# Tuning a nanobody against a DUF2442 domain protein

The target was a DUF2442 domain-containing protein from a candidate division KSB1 bacterium, possibly just one domain of it. The site combined a helical stretch, neighbouring strands and a proline-containing loop.

Target sequence: MPHYIKDVTPLEKFCLKVAFRNGEIRVFDVMPYLNGPIFEPLHDPKYFSLVAVDDISGSIFWPNGADFCPDFVYSLPDVSIKEAATVKMATELV

Starting nanobody (VHH): QVQLQESGGGLVQAGGSLRLSCAASGSIVGKNAFGWYRQAPGKQREFVAISFEELILYAGSVKGRFTISRDNAKNTVYLQMNSLEPEDTAVYYCNVFLGGSAYWGQGTQVTVSA

Numbering is sequential along each chain rather than following an antibody scheme. All structures and effects on binding were computed, and none was measured.

At the start, the binder's CDR2 lay against the target's helical Lys46, Tyr47 and Leu50, while CDR3 covered target Ala52, Phe61, Trp62 and Pro63. Framework residues Tyr37 and Phe47 of the binder also met the Pro63 loop. This design was the first lead, and each candidate was made from the current lead and compared with it. Mutations always refer to the binder.

## Candidate 1

With Ala33Arg/Glu53Ala, predicted affinity fell sharply. Ala33 in CDR1 had packed on target Pro63, and Glu53 in CDR2 had formed a salt bridge with target Lys46. The variant had no reliable docking position. Crowding by arginine or loss of the charge pair could have been responsible.

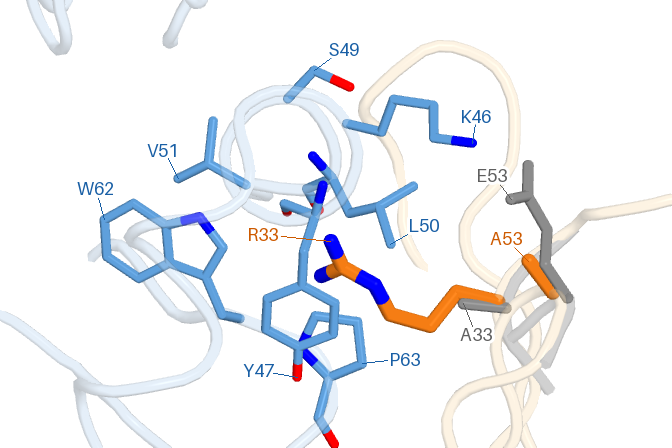
Ala33Arg/Glu53Ala laid onto the earlier pose near target Lys46 and Pro63, with old side chains gray, new ones orange and target residues blue. Only one of the repeated predictions is pictured each time, with dashes for its possible hydrogen bonds; the text follows the consensus of the predictions, so the two can differ.

## Candidate 2

Leu55Ile/Phe97Met was expected to be a much weaker binder. Leu55 in CDR2 had rested on target Tyr47, and Phe97 in CDR3 on target Ala52, Phe61, Trp62 and Pro63. Both replacements were hydrophobic, yet the model could not place the binder confidently, suggesting that shape mattered at one or both positions.

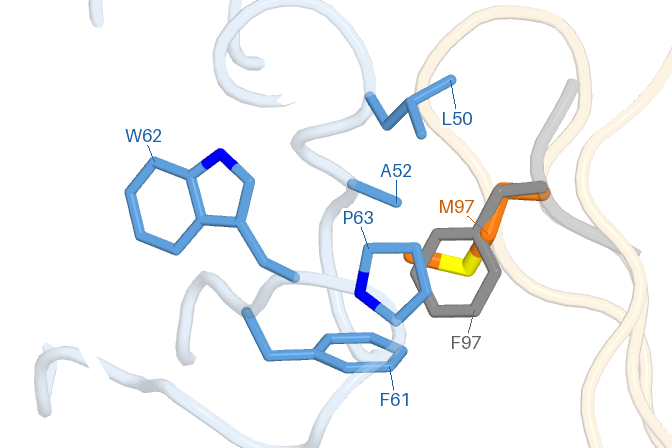
Phe97Met with target Ala52, Phe61, Trp62 and Pro63.

## Candidate 3

Glu53Tyr alone was predicted to be strongly deleterious. Tyrosine could not reproduce the salt bridge to target Lys46, and no dependable complex emerged. The lost charge probably contributed, though the bulky ring may also have fitted poorly.

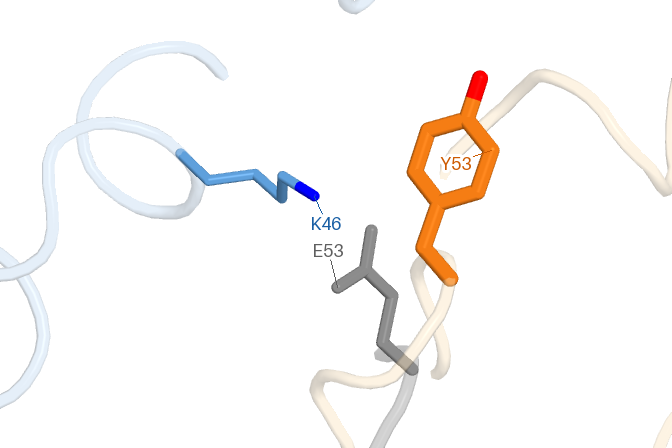
Glu53Tyr beside target Lys46.

## Candidate 4

By the model, Phe52Asn/Ala102Gly was far less likely to bind. Phe52 in CDR2 had lain against target Lys46, Tyr47 and Leu50, and Ala102 in CDR3 against target Phe61. Both mutations removed nonpolar surface, which may explain why the binder's placement became uncertain.

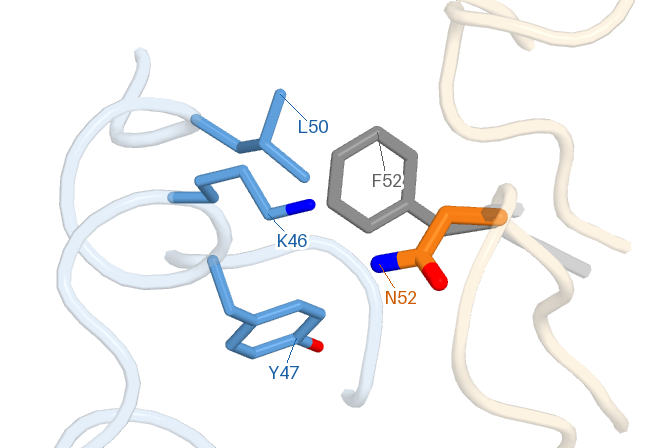
Phe52Asn laid onto the earlier pose, with target Lys46, Tyr47 and Leu50.

## Candidate 5

Phe52Met/Phe97Tyr brought a large fall in predicted affinity, with no convincing bound arrangement. Methionine removed the flat ring from the target's helical patch, while tyrosine added a hydroxyl beside the largely nonpolar surface around target Phe61. Their effects could not be separated.

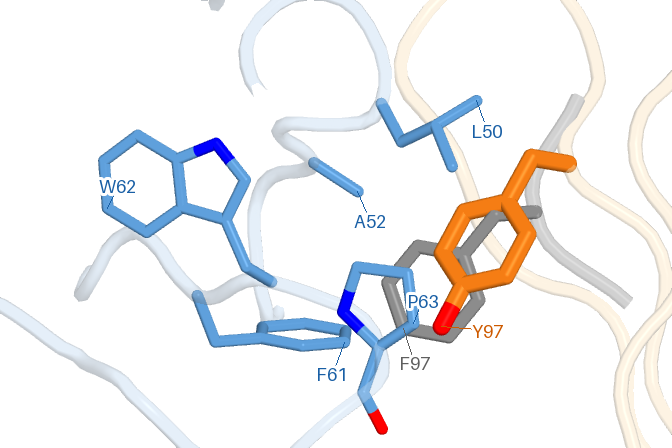
Phe97Tyr with target Ala52, Phe61, Trp62 and Pro63.

## Candidate 6

Phe52Val was expected to bind much more weakly. This single mutation was enough to leave the docking unresolved. Valine is hydrophobic but short, and presumably could not span target Lys46, Tyr47 and Leu50 as the ring had.

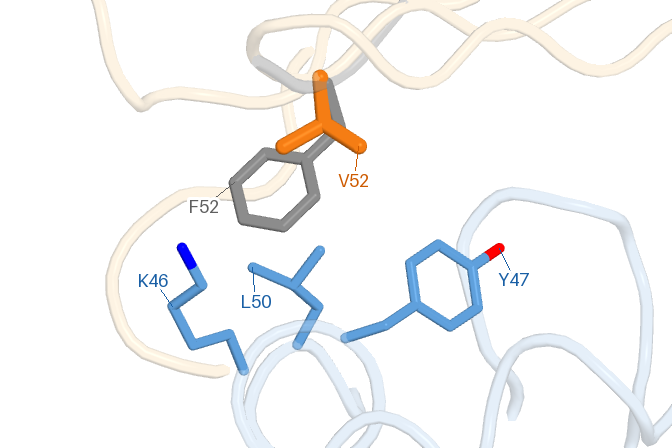
Phe52Val laid onto the earlier pose, with target Lys46, Tyr47 and Leu50.

## Candidate 7

The model rated Leu55Asp/Phe97Tyr as strongly deleterious and found no trustworthy orientation for it. Aspartate put a charge where leucine had packed on target Tyr47, and tyrosine again brought a hydroxyl toward the target's aromatic patch. Either polar group might have been costly to bury.

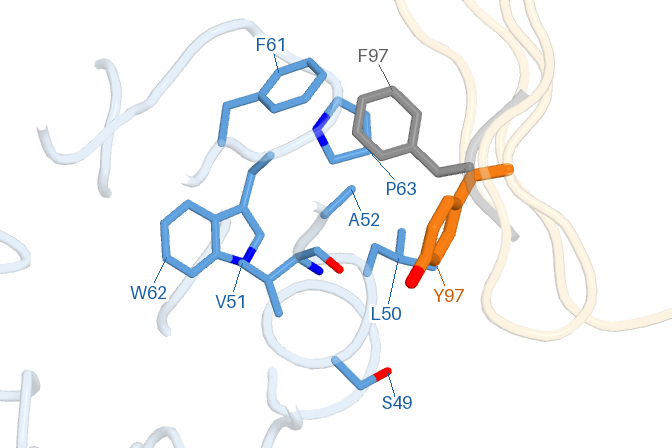
Phe97Tyr laid onto the earlier pose, with target Ala52, Phe61, Trp62 and Pro63.

## Candidate 8

For Ala33Met/Leu55Val, predicted affinity dropped steeply, and the complex was poorly defined. Methionine may have been too long for alanine's place against target Pro63, or valine too short to reach target Tyr47.

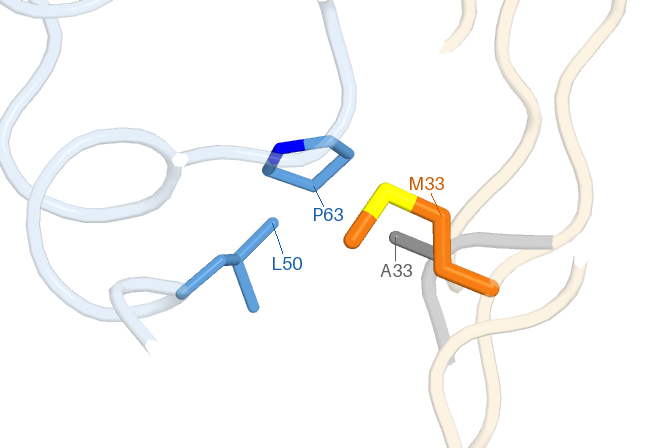
Ala33Met with target Leu50 and Pro63.

## Candidate 9

Phe52Ser/Phe97Tyr was much less likely to bind, according to the model, which settled on no clear pose. Serine offered little to cover target Tyr47 and Leu50. Because shrinking binder Phe52 had been damaging by itself, this result said little about the tyrosine.

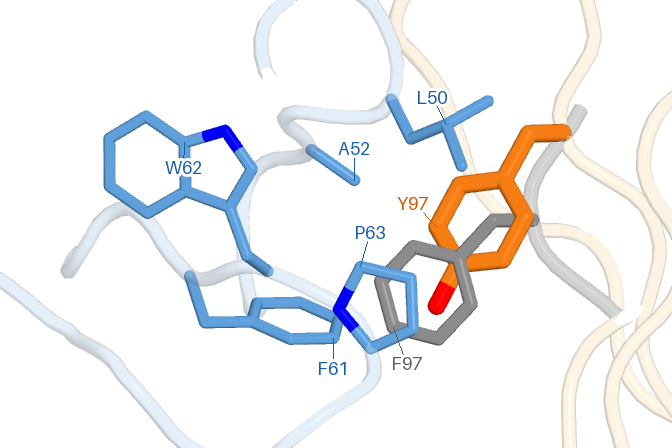
Phe97Tyr with target Leu50, Ala52, Phe61, Trp62 and Pro63.

## Candidate 10

Leu55Arg/Ser101His was predicted to be a far weaker binder, again without a credible docking. Arginine replaced a compact hydrophobic partner for target Tyr47 with a long, charged one. Ser101 in CDR3 had only grazed target Ala52, so the leucine was the more obvious loss, although histidine could not be cleared.

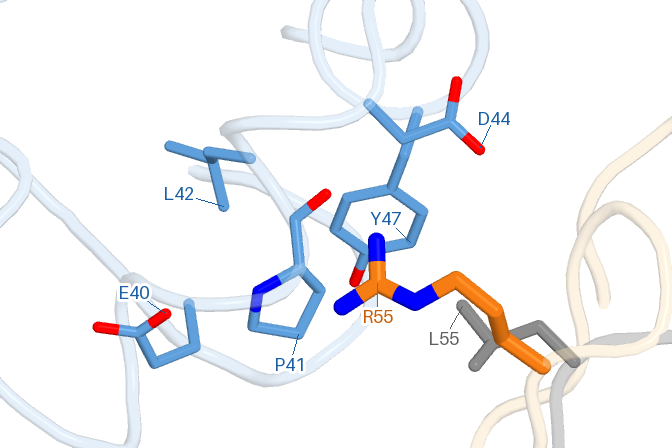
Leu55Arg laid onto the earlier pose, with target Pro41, Asp44 and Tyr47.

## Candidate 11

Ala33Met/Phe52Ile lowered predicted affinity greatly and left the binding mode in doubt. It added bulk beside target Pro63 and put a branched side chain on the helical patch. As with valine, hydrophobicity may not have made up for the missing ring.

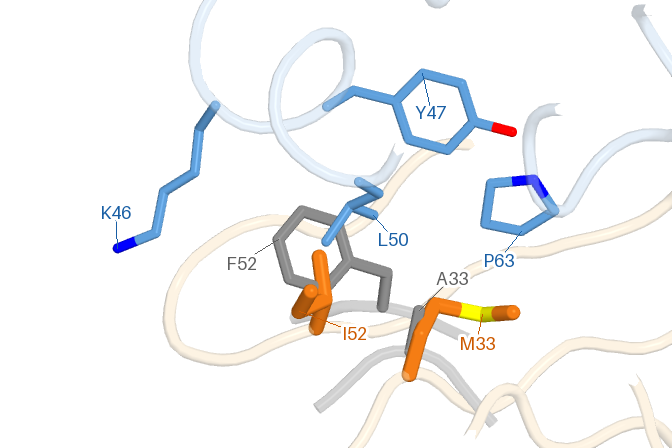
Phe52Ile and Ala33Met with target Lys46, Tyr47, Leu50 and Pro63.

## Candidate 12

On its own, Phe97Asp was predicted to be highly deleterious. The ring packed against target Phe61, Trp62 and Pro63 gave way to a small carboxylate, and no confident complex remained. Lost packing and the cost of burying a charge probably both counted.

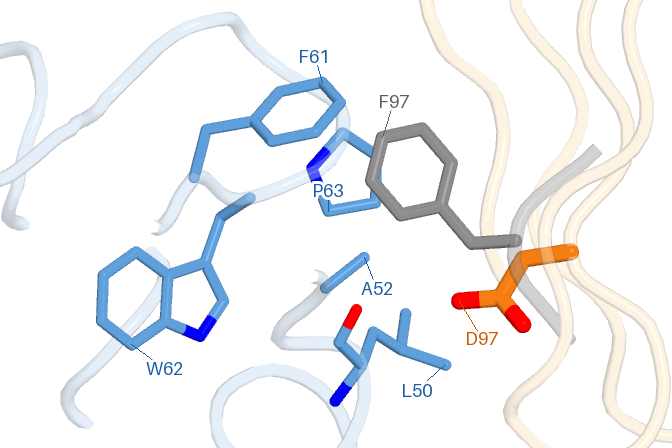
Phe97Asp laid onto the earlier pose, with target Ala52, Phe61, Trp62 and Pro63.

## Candidate 13

Ala33Arg/Phe97His made binding far less likely in the model. Both original residues had touched target Pro63, and the variant could not be positioned reliably. A large cation and a smaller, polar ring plausibly suited that nonpolar surface badly. The starting design remained the current lead.

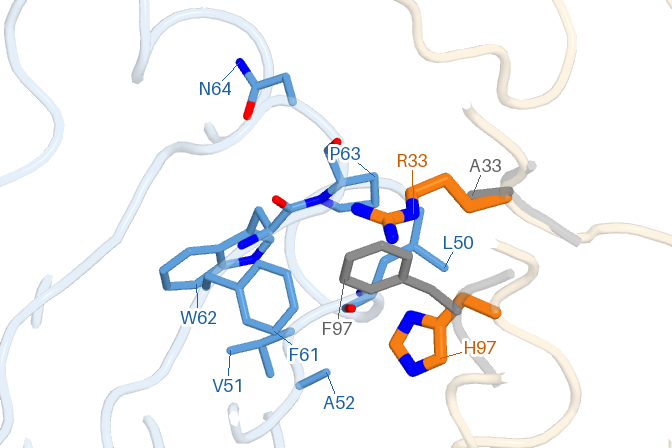
Phe97His and Ala33Arg laid onto the earlier pose, with target Leu50, Phe61, Trp62 and Pro63.

## Candidate 14

With Ser101Arg, predicted affinity rose. Where serine had merely brushed target Ala52, arginine formed salt bridges with target Asp7 and Asp55 and a hydrogen bond to the backbone of target Lys6. Its length and positive charge appeared to recruit an acidic patch beyond serine's reach. This became the current lead.

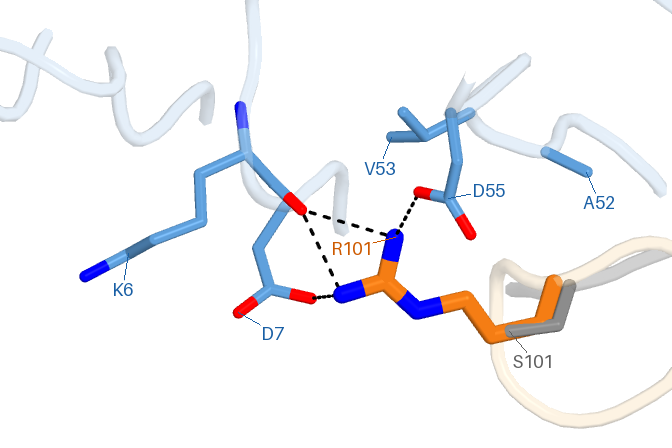
Ser101Arg with target Lys6, Asp7, Ala52 and Asp55.

## Candidate 15

Glu53Ile was expected to be a weaker binder than the current lead. The salt bridge to target Lys46 disappeared, and isoleucine made no lasting contact in its place, so the charge pair seemed useful. The drop was smaller than with tyrosine, though this time Arg101 was present in the binder. The mutation was not kept.

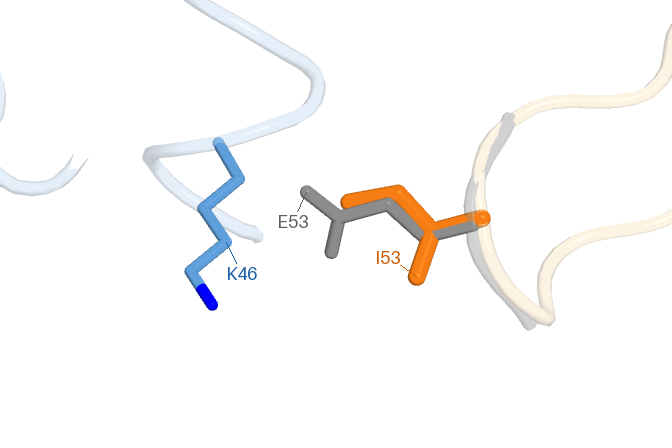
Glu53Ile beside target Lys46.

## Candidate 16

Ile56Leu/Leu57Glu, both in CDR2, was predicted to be beneficial. Binder position 56 had no persistent target contact before or after. At 57, leucine had packed on target Pro41, whereas glutamate lay against target Asn64 and hydrogen-bonded to it. A carboxylate suits that amide, making glutamate the likelier contributor, but an indirect effect of Leu56 remained possible. Both joined Arg101 in the current lead.

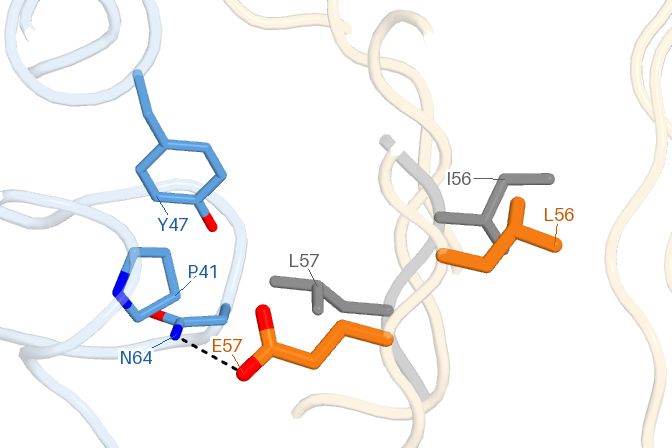
Leu57Glu and Ile56Leu with target Pro41, Tyr47 and Asn64.

## Candidate 17

Glu53Leu/Gly100Asn was expected to be a stronger binder. Leucine gave up the salt bridge and scarcely touched target Lys46. In CDR3, Asn100 retained glycine's main-chain hydrogen bond with target Val53, packed on target Pro10, and added hydrogen bonds to the backbone of target Ser49 and Val51. An amide is well suited to exposed backbone groups, and these contacts plausibly outweighed the lost charge pair, although neither mutation was tested alone. Both were kept.

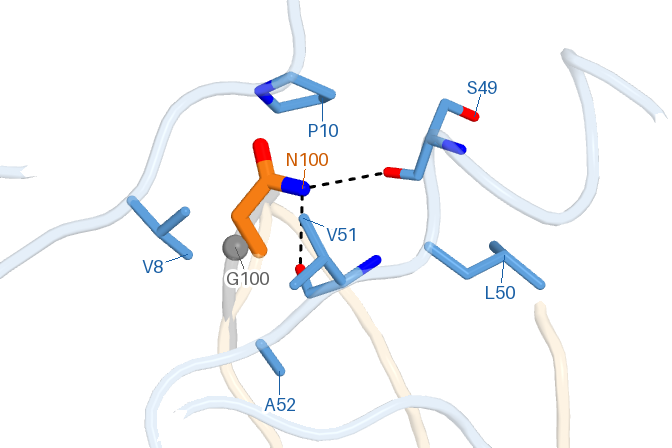
Gly100Asn with target Pro10, Ser49 and Val51.

## What the predictions favor

The best design was candidate 17, carrying Glu53Leu/Ile56Leu/Leu57Glu/Gly100Asn/Ser101Arg. Its modelled interface was confident, and its predicted affinity was far above that of the start.

Final sequence: QVQLQESGGGLVQAGGSLRLSCAASGSIVGKNAFGWYRQAPGKQREFVAISFLELLEYAGSVKGRFTISRDNAKNTVYLQMNSLEPEDTAVYYCNVFLGNRAYWGQGTQVTVSA

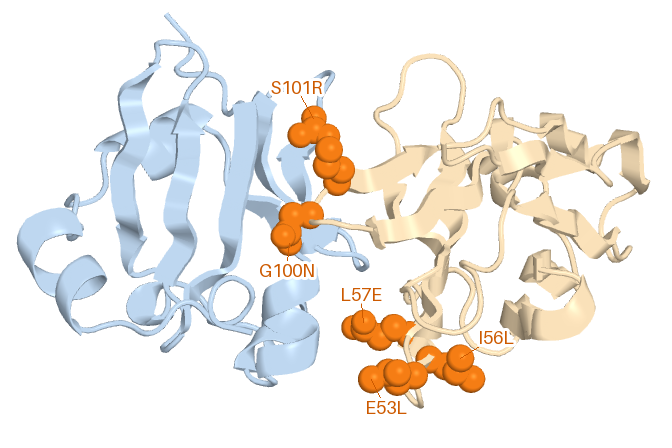
The final complex, with the target pale blue, the binder pale orange and side chains differing from the start as orange spheres.

The predictions favor preserving a closely fitted hydrophobic centre. The binder's Phe52 covered the target's helical patch, and its Phe97 covered the surface around target Phe61 and Pro63. Binder Ala33 sat against target Leu50 and Pro63, and binder Leu55 against target Tyr47. Every candidate altering any of these four fared far worse in the model, though only Phe52Val and Phe97Asp were isolated. The binder's Tyr37, Phe47, Ile50, Ala102 and Trp104 supported this centre along the target's Phe61–Gly65 segment.

Around it, the predictions favor polar side chains matched to particular partners: arginine at binder 101 for target Asp7 and Asp55 and, less certainly, asparagine at 100 for exposed target backbone and glutamate at 57 for target Asn64 and, in the final model, Tyr47. The binder's unmutated Arg45 also paired with target Asp54 in that model. The salt bridge from binder position 53 to target Lys46 looked helpful but dispensable.

The changes to avoid, on this computed evidence, are tyrosine at binder position 53, loss of either central phenylalanine and, more tentatively, enlarging Ala33 or replacing Leu55.